Client: The site on PhoB, a bacterial phosphate regulon transcriptional regulator, mixes greasy side chains with charged ones. How does a binder cover the former without stranding the latter?

The target sequence is: MSKDAANSKSRKDTILVVEDDRALRNGLAMNLELHGYHVLTASDGEKGMQLAFDARPELIVLDIMLPGWTGLDILEELRKRNENVPVLILSARNTTADKVTGLDLGADDYMAKPFDLPELIARIEVMLRRQRSEERDRPVLSAGELTIDQAARTVEVCGANTSLSAKEFDILCLLAESPGKVFSRETILERVWGWDYDGTARTVDNFVASLRKKLETDRPVRARICTVPRVGYKIEVQLRDGASED

The starting 68-residue minibinder is: DDLWRSLEYFVRLAVTDPEDRAAAREFAREMLAEHDDDDDDDDEFLRDFAKRFRKWFKEYRRRRRRRR

Backbone model:
């Protein structure tokens, strides 16, 4: 509750990388930052465990082979304490037994080293979206009449399925995850198309216009995508009369 | 050295096309050569490198696209 409230103060998703190889740790952290994440790093299992609890990252990338606490020890301890944080295991050990052991202890995914960054990023995005979808089982103030299933990648407006393109859906999810937060067009471009996309911020405007049109119905919808002139876009969920939390 | 290995790993992960990767490695080498190892914080260098790389790579990709 209180930790989550502090983290929701417009901060990026935090990823903890636990890896003892300095070059891989730095190289991966720098790349994840380019992809829009806040990254914490640990070079051993003890520090990794400390940060996992103290900083409460949204996802952990975890090497099994660490000095001190192994990655499997960390994973086991996290799950014993009922921490549901998504964990992606990276391992040079690629035996079926190691993969099964990690998944049996509650890892969400497993990748062998060496790995392709696009694949790693895609898996991270899936895991984070699934986690956010599970959190949407709570009060859906950001949705109003919108129901967004991030895992299934579906959206309903007033109970009716609404067809969005992949980029329209990604924009909607980005905005709806932090209602009231203004995202610049450059931020949206980087988070949805990637840091190395060589198009223009006008692409964002076109997709937002299409998205707005698809969310409009003949019925009132409290969730609206707002333009903040010269700054960017946000989504607001209007509260009912007599209910105010600003 | 350790700093070069970090930059090389970053480029290997960030850039998949072999020709783009070669250009990115050359950029990283030039940036490292300008770095005074004795007086600078390596963590600060890495943070600055990532920002400069992002800007450089976007421009590099635009130039390469125009050649077609």
């Amino acid at each position: 509750m209180s930790k989550d409230a502090a983290n929701s103060k417009s901060r990026k998703d935090t990823i903890l990388v636990v890896e003892d190889d300095r070059a891989l740790r730095n190289g991966l952290a720098m790349n994840l930052e380019l992809h829009g994440y806040h990254v914490l790093t640990a070079s051993d299992g003890e520090k990794g465990m400390q940060l996992a609890f103290d900083a409460r990252p949204e996802l952990i990338v975890l090497d099994i082979m660490l000095p001190g606490w192994t990655g499997l020890d960390i994973l086991e301890e996290l799950r014993k304490r009922n921490e549901n944080v998504p964990v992606l295991i990276l391992s040079a050990r690629n035996t079926t037994a190691d993969k099964v052991t990690g998944l049996d202890l509650g890892a969400d995914d497993y990748m062998a080293k060496p790995f392709d960054l696009p694949e790693l990023i895609a898996r991270i995005e899936v895991m984070l979206r699934r986690q956010r979808s599970e959190e949407r089982d709570r009060p859906v103030l950001s949705a109003g009449e919108l129901t967004i299933d991030q895992a299934a990648r579906t959206v309903e407006v007033c109970g009716a399925n609404t067809s969005l393109s992949a980029k329209e859906f990604d924009i909607l999810c980005l905005l709806a995850e932090s209602p009231g937060k203004v995202f610049s067009r450059e931020t949206i471009l980087e988070r949805v198309w990637g840091w190395d996309y060589d198009g223009t911020a006008r692409t964002v405007d076109n997709f937002v216009a299409s998205l707005r049109k698809k969310l409009e119905t003949d019925r009132p919808v409290r969730a609206r995508i707002c333009t903040v002139p010269r700054v960017g876009y946000k989504i607001e969920v209007q509260l009912r009369d007599g209910a105010s939390e600003d | 050295d350790d700093l070069w290995r970090s930059l090389e790993y970053f480029v290997r992960l960030a850039v998949t096309d072999p020709e783009d990767r070669a250009a990115a490695r050359e950029f990283a080498r030039e940036m490292l050569a300008e770095h005074d190892d004795d007086d600078d914080d390596d963590d600060e260098f890495l943070r600055d490198f990532a920002k400069r790389f992002r800007k450089w790579f976007k421009e590099y990709r635009r130039r390469r696209r125009r050649r077609r």

Consultant: Its first and third helices lie against the target's hydrophobic L24, L28, M30, L34 and W195, with salt bridges to R22, E190 and D198. All structures and binding effects here are computed from modelled interfaces, not measured. Each replacement is in the binder, and each mutant is built on and compared with the incumbent, the best design so far.

Client: Can the F53R, K58E mutant out-bind the starting design?

Consultant: No, it is predicted to fall far short, with no reliable pose. Binder F53 rests on target W195, and binder K58 pairs with target E190. Losing aromatic packing or bringing like charges together could each be responsible.

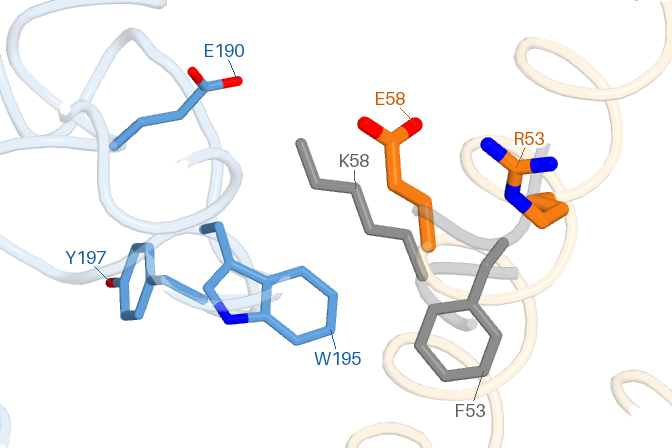
F53R and K58E overlaid on the earlier pose near target E190, W195 and Y197, with old side chains gray, new ones orange and target residues blue. Only one of the repeated predictions is pictured each time, with dashes for its possible hydrogen bonds; only those that persist from model to model count as bonds in the text.

Client: Do L3M and R61H disrupt association?

Consultant: Yes, predicted association weakens. M3 grazes target R22 where L3 has no steady contact, while H61 loses R61's faint touch on target D196. Such marginal contacts hardly explain the decline.

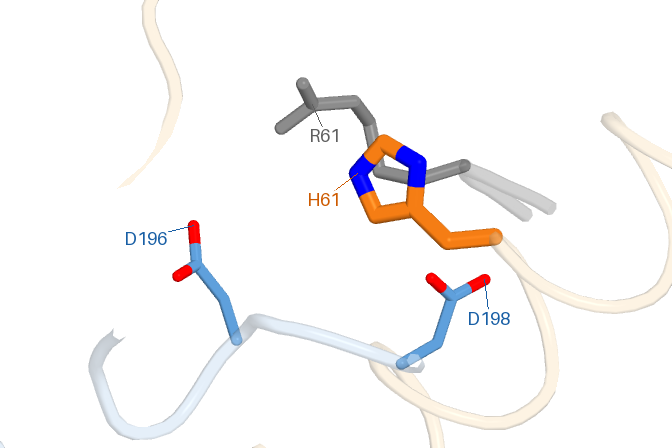
R61H near target D196 and D198.

Client: How do F10E, L13V and A14V affect recognition?

Consultant: Predicted recognition suffers severely, and placement becomes uncertain. F10 covers target M30, N31 and L34; L13 reaches L28, F115 and L117; A14 meets W195. A carboxylate on F10's largely greasy patch seems costly, though the replacements cannot be separated.

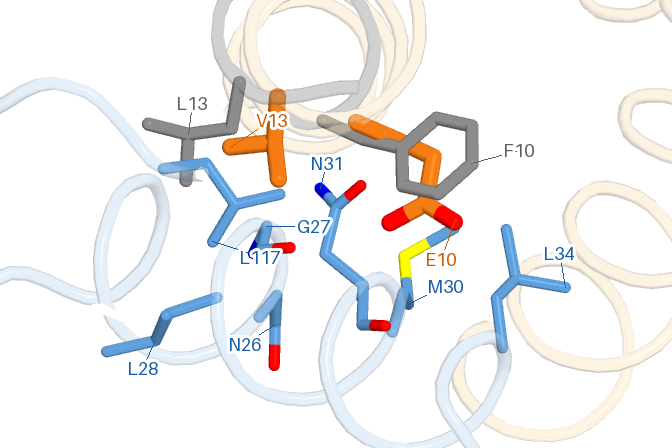
L13V and F10E overlaid on the earlier pose near target L28, M30, N31 and L34.

Client: Give me a call on R5I with F53L: keep, cut or indifferent?

Consultant: Cut; modelled binding is far worse, without a dependable pose. R5 only brushes target A23, so I suspect position 53, where leucine lacks the ring that lies against W195.

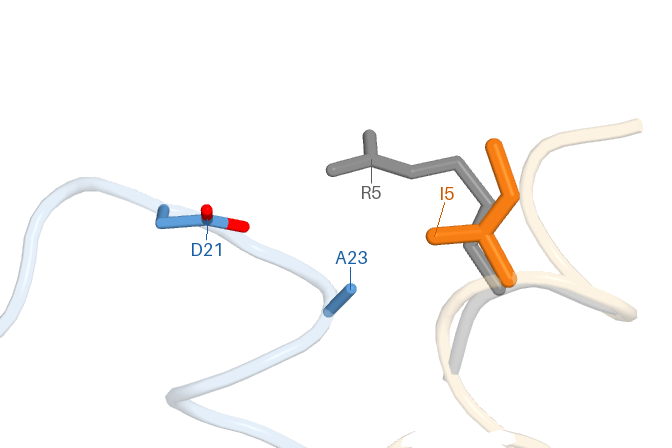
R5I overlaid on the earlier pose near target D21 and A23.

Client: Summarise the consequence of S6D with R65A.

Consultant: Sharply reduced predicted binding, with no convincing arrangement. S6 hydrogen-bonds to target N26, and R65 pairs with target D198. Aspartate may suit that close polar contact poorly, and alanine cannot form a salt bridge.

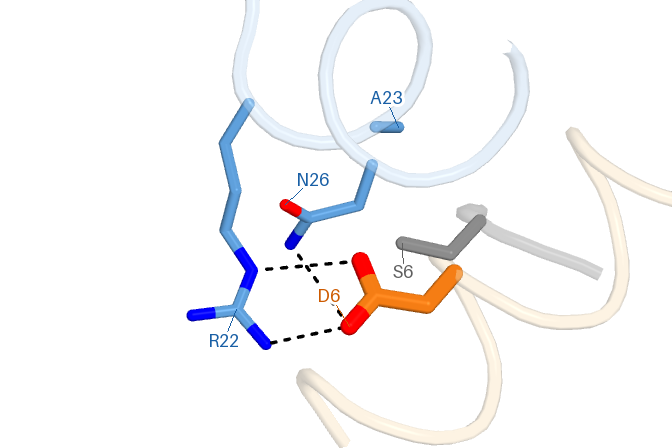
S6D near target R22, A23 and N26.

Client: Can A14L, T16Y and F53L together beat the incumbent?

Consultant: No, they are predicted to trail badly, with the pose unresolved. Binder A14 and F53 both touch target W195, while loop residue T16 has no lasting contact. F53L recurs, which adds suspicion without isolating it.

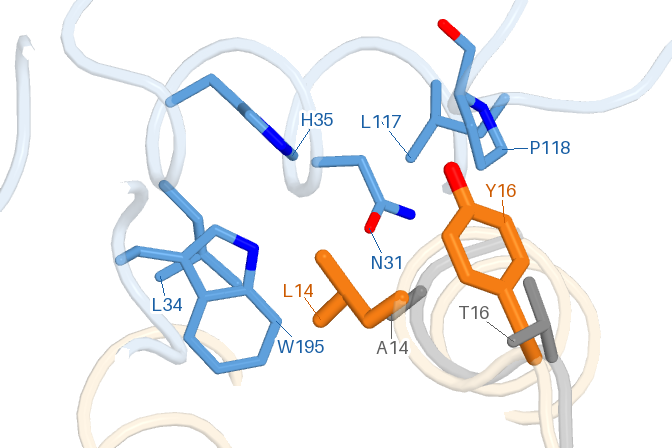
A14L and T16Y overlaid on the earlier pose near target L34, H35 and W195.

Client: Do L13T, A50S and K58L disrupt association?

Consultant: No, predicted association is about unchanged, so the incumbent stays. T13 keeps target L117 and trades L28 and F115 for a hydrogen bond to N31, while F10's backbone bond to N31 disappears. S50 hydrogen-bonds to target E33, and L58 gives up the E190 salt bridge. Gains and losses may cancel.

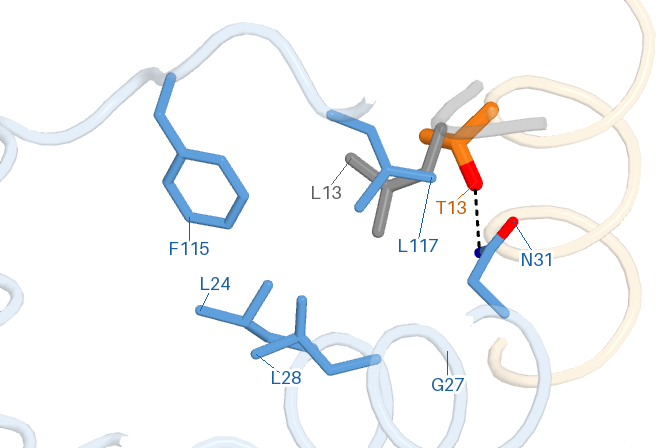
L13T near target L28, N31, F115 and L117.

Client: What happens to recognition with L13M, R54Y and K58D?

Consultant: It is predicted to suffer greatly, leaving no trustworthy pose. Methionine alters the fit near target L28, and both binder partners of E190, R54 and K58, disappear. Since leucine at 58 can be tolerated, the added acid or the loss of R54 may matter more than losing the lysine.

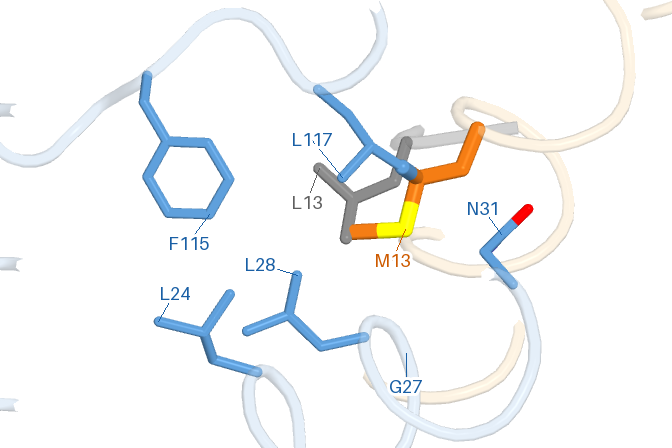
L13M near target L28, F115 and L117.

Client: Keep, cut or indifferent on D42E with A50L?

Consultant: Keep; predicted binding improves, making this the incumbent. The longer E42 retains the salt bridge to target R22 and adds a hydrogen bond to N26. Where A50 only skims target M30 and L34, L50 packs against both, plus E33. Better reach plausibly outweighs the lost contacts of binder L13 with L28 and F49 with M30.

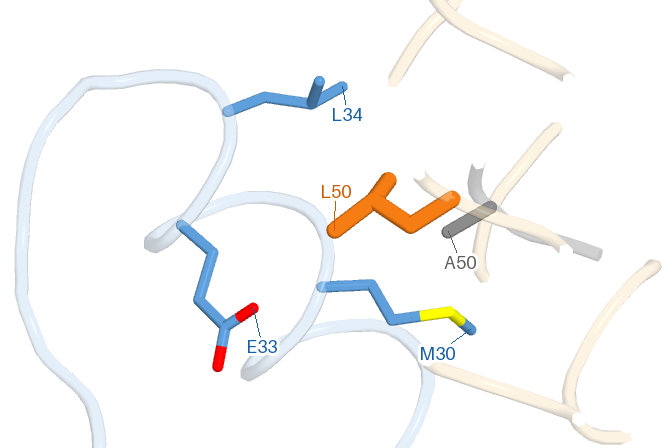
A50L near target M30, E33 and L34.

Client: Sum up D2E, S6D and A14L.

Consultant: Greatly reduced binding is expected, and no clear pose emerges. In the incumbent, D2 pairs with target R22, S6 bonds to N26, and A14 touches W195 and bonds through its backbone to N31. S6D appears in another collapse, though again with company.

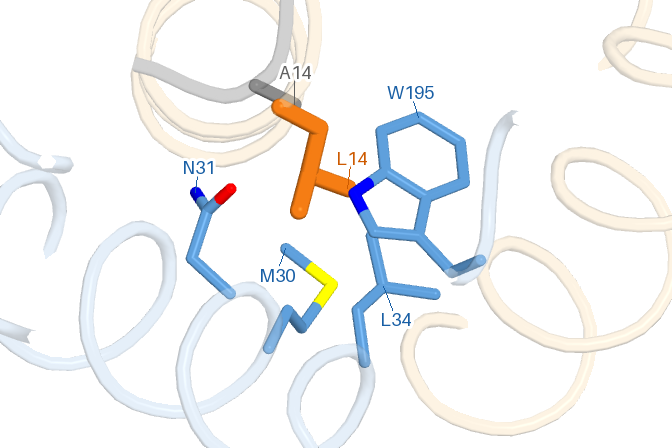
A14L overlaid on the earlier pose near target N31, L34 and W195.

Client: Can D2E, A14L and V15L out-bind the incumbent?

Consultant: Yes, the prediction is better, and all three carry forward. L14 loses the backbone bond but spans target L34 and W195, plausibly filling hydrophobic space. E2 touches R22 without a salt bridge, and L15, like V15, makes no steady contact. Binder L13 and F49 regain their lost contacts, while L50 leaves E33 and K58 leaves E190. The previous mutant shares D2E and A14L, which points toward S6D as its problem, although V15L also differs.

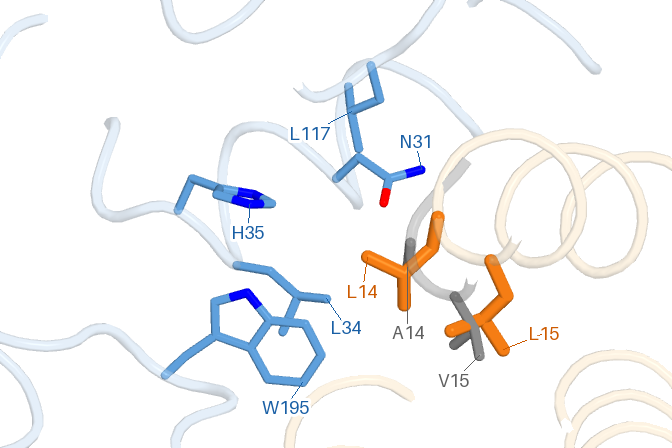
A14L and V15L near target N31, L34 and W195.

Client: Do L7Q, L46F and F53M disrupt association?

Consultant: Yes, severely in the prediction, which offers no firm placement. L7 grazes target M30, L46 lies on N26 and M30, and F53 meets W195. Added polarity, crowding or the missing ring could each contribute.

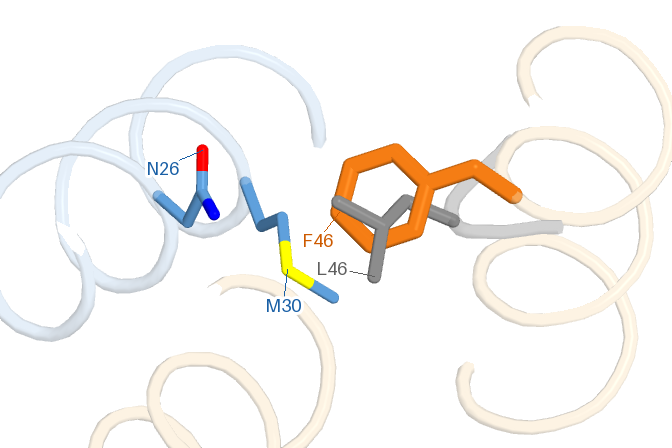
L46F overlaid on the earlier pose near target N26 and M30.

Client: Help me understand how R5L with F10S affects recognition.

Consultant: Modelled recognition drops steeply, and the pose is doubtful. R5 scarcely reaches target A23, so the likelier cause is that little serine cannot cover M30, N31 and L34 as F10 does.

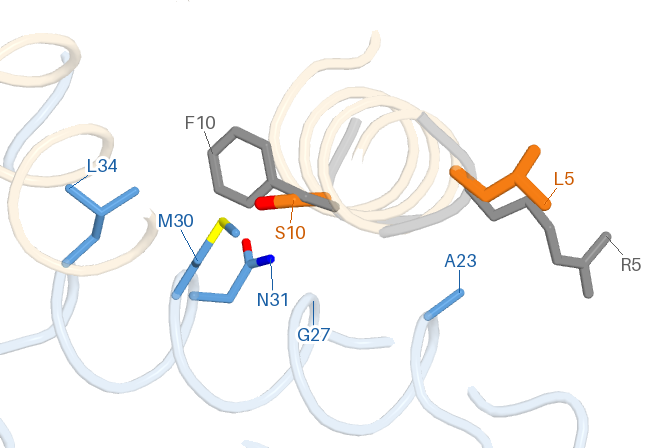
F10S and R5L overlaid on the earlier pose near target A23, M30, N31 and L34.

Client: Your call on Y9T, F49A and R54K?

Consultant: Keep; predicted binding improves, giving a new incumbent. T9 retains Y9's contacts with target A23 and L24 and adds G27, perhaps because a compact side chain nestles closer. A49 gives up F49's contact with M30. K54 preserves both the L34 packing and the E190 salt bridge. Credit belongs to the set.

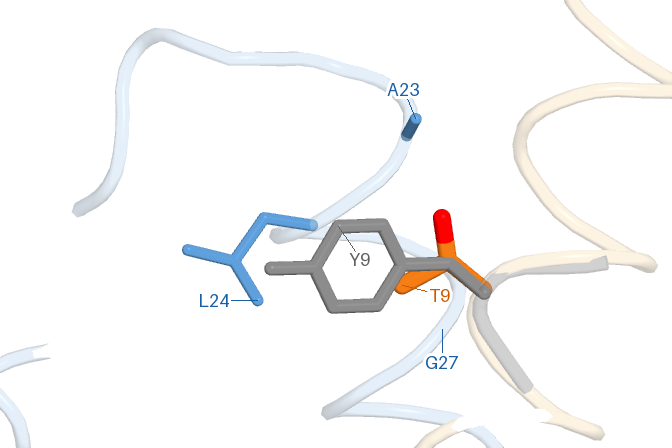
Y9T near target A23, L24 and G27.

Client: Summarise L46R with E59R.

Consultant: Reduced predicted binding. R46 keeps L46's contacts with target N26 and M30, adding A29, a hydrogen bond to N26 and a salt bridge to E33. Position 59 stays off the interface. The extra contacts do not explain the loss; partly burying a charge may cost more than they return.

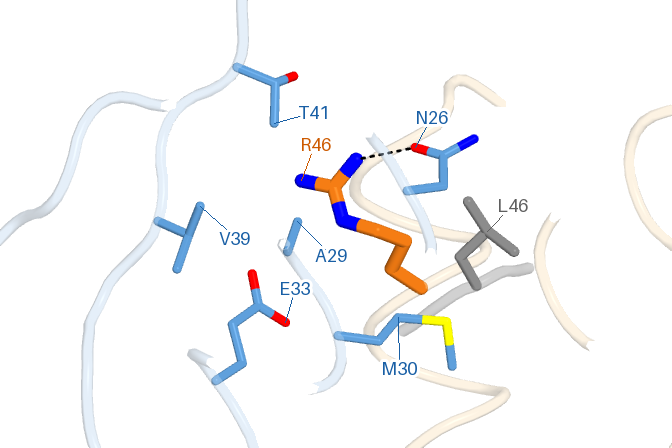
L46R near target N26, A29, M30 and E33.

Client: Can E2D, F10A and R62P outdo the incumbent?

Consultant: No, they are predicted to fall far behind, with no credible pose. E2 touches target R22, and R62 brushes D198. Alanine removes F10's ring from M30, N31 and L34, and proline may break the third helix.

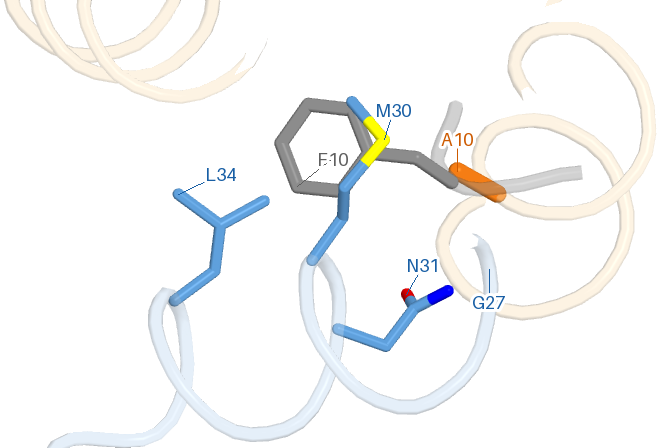
F10A near target G27, M30, N31 and L34.

Client: Which design comes out best?

Consultant: The one carrying D2E, Y9T, A14L, V15L, D42E, F49A, A50L and R54K. It is predicted to bind far better than the start, with a confidently modelled interface.

Its sequence is: DELWRSLETFVRLLLTDPEDRAAAREFAREMLAEHDDDDDDEDEFLRDALKRFKKWFKEYRRRRRRRR

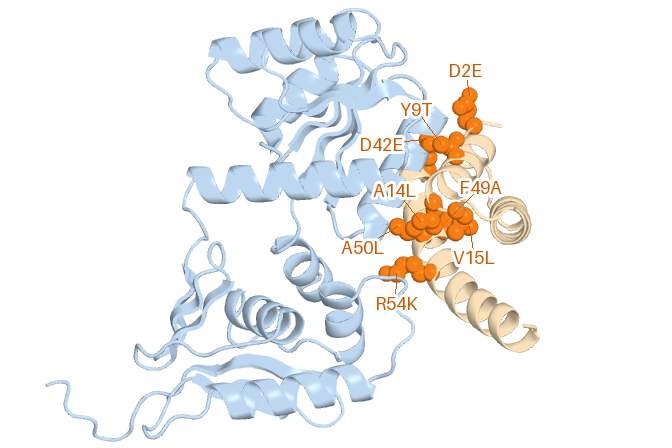
The whole final complex, target pale blue and binder pale orange, with side chains that differ from the start as orange spheres.

Client: What does this target want from a binder?

Consultant: The predictions favor a hydrophobic centre: binder F10, L14, L46 and L50 across target M30 and L34, L13 toward L28 and F115, and aromatic F53 and F57 against W195. Compact T9 fits beside target G27, and S6 bonds to N26. Around the edge they favor complementary charges: binder E42 for target R22, K54 for E190, K58 for E186 and R65 for D198.

They disfavor mutants that remove the ring at binder 10 or 53, put an acid at 6 or 58, or place arginine or phenylalanine at 46. Every replacement comes with others, so each preference remains an inference.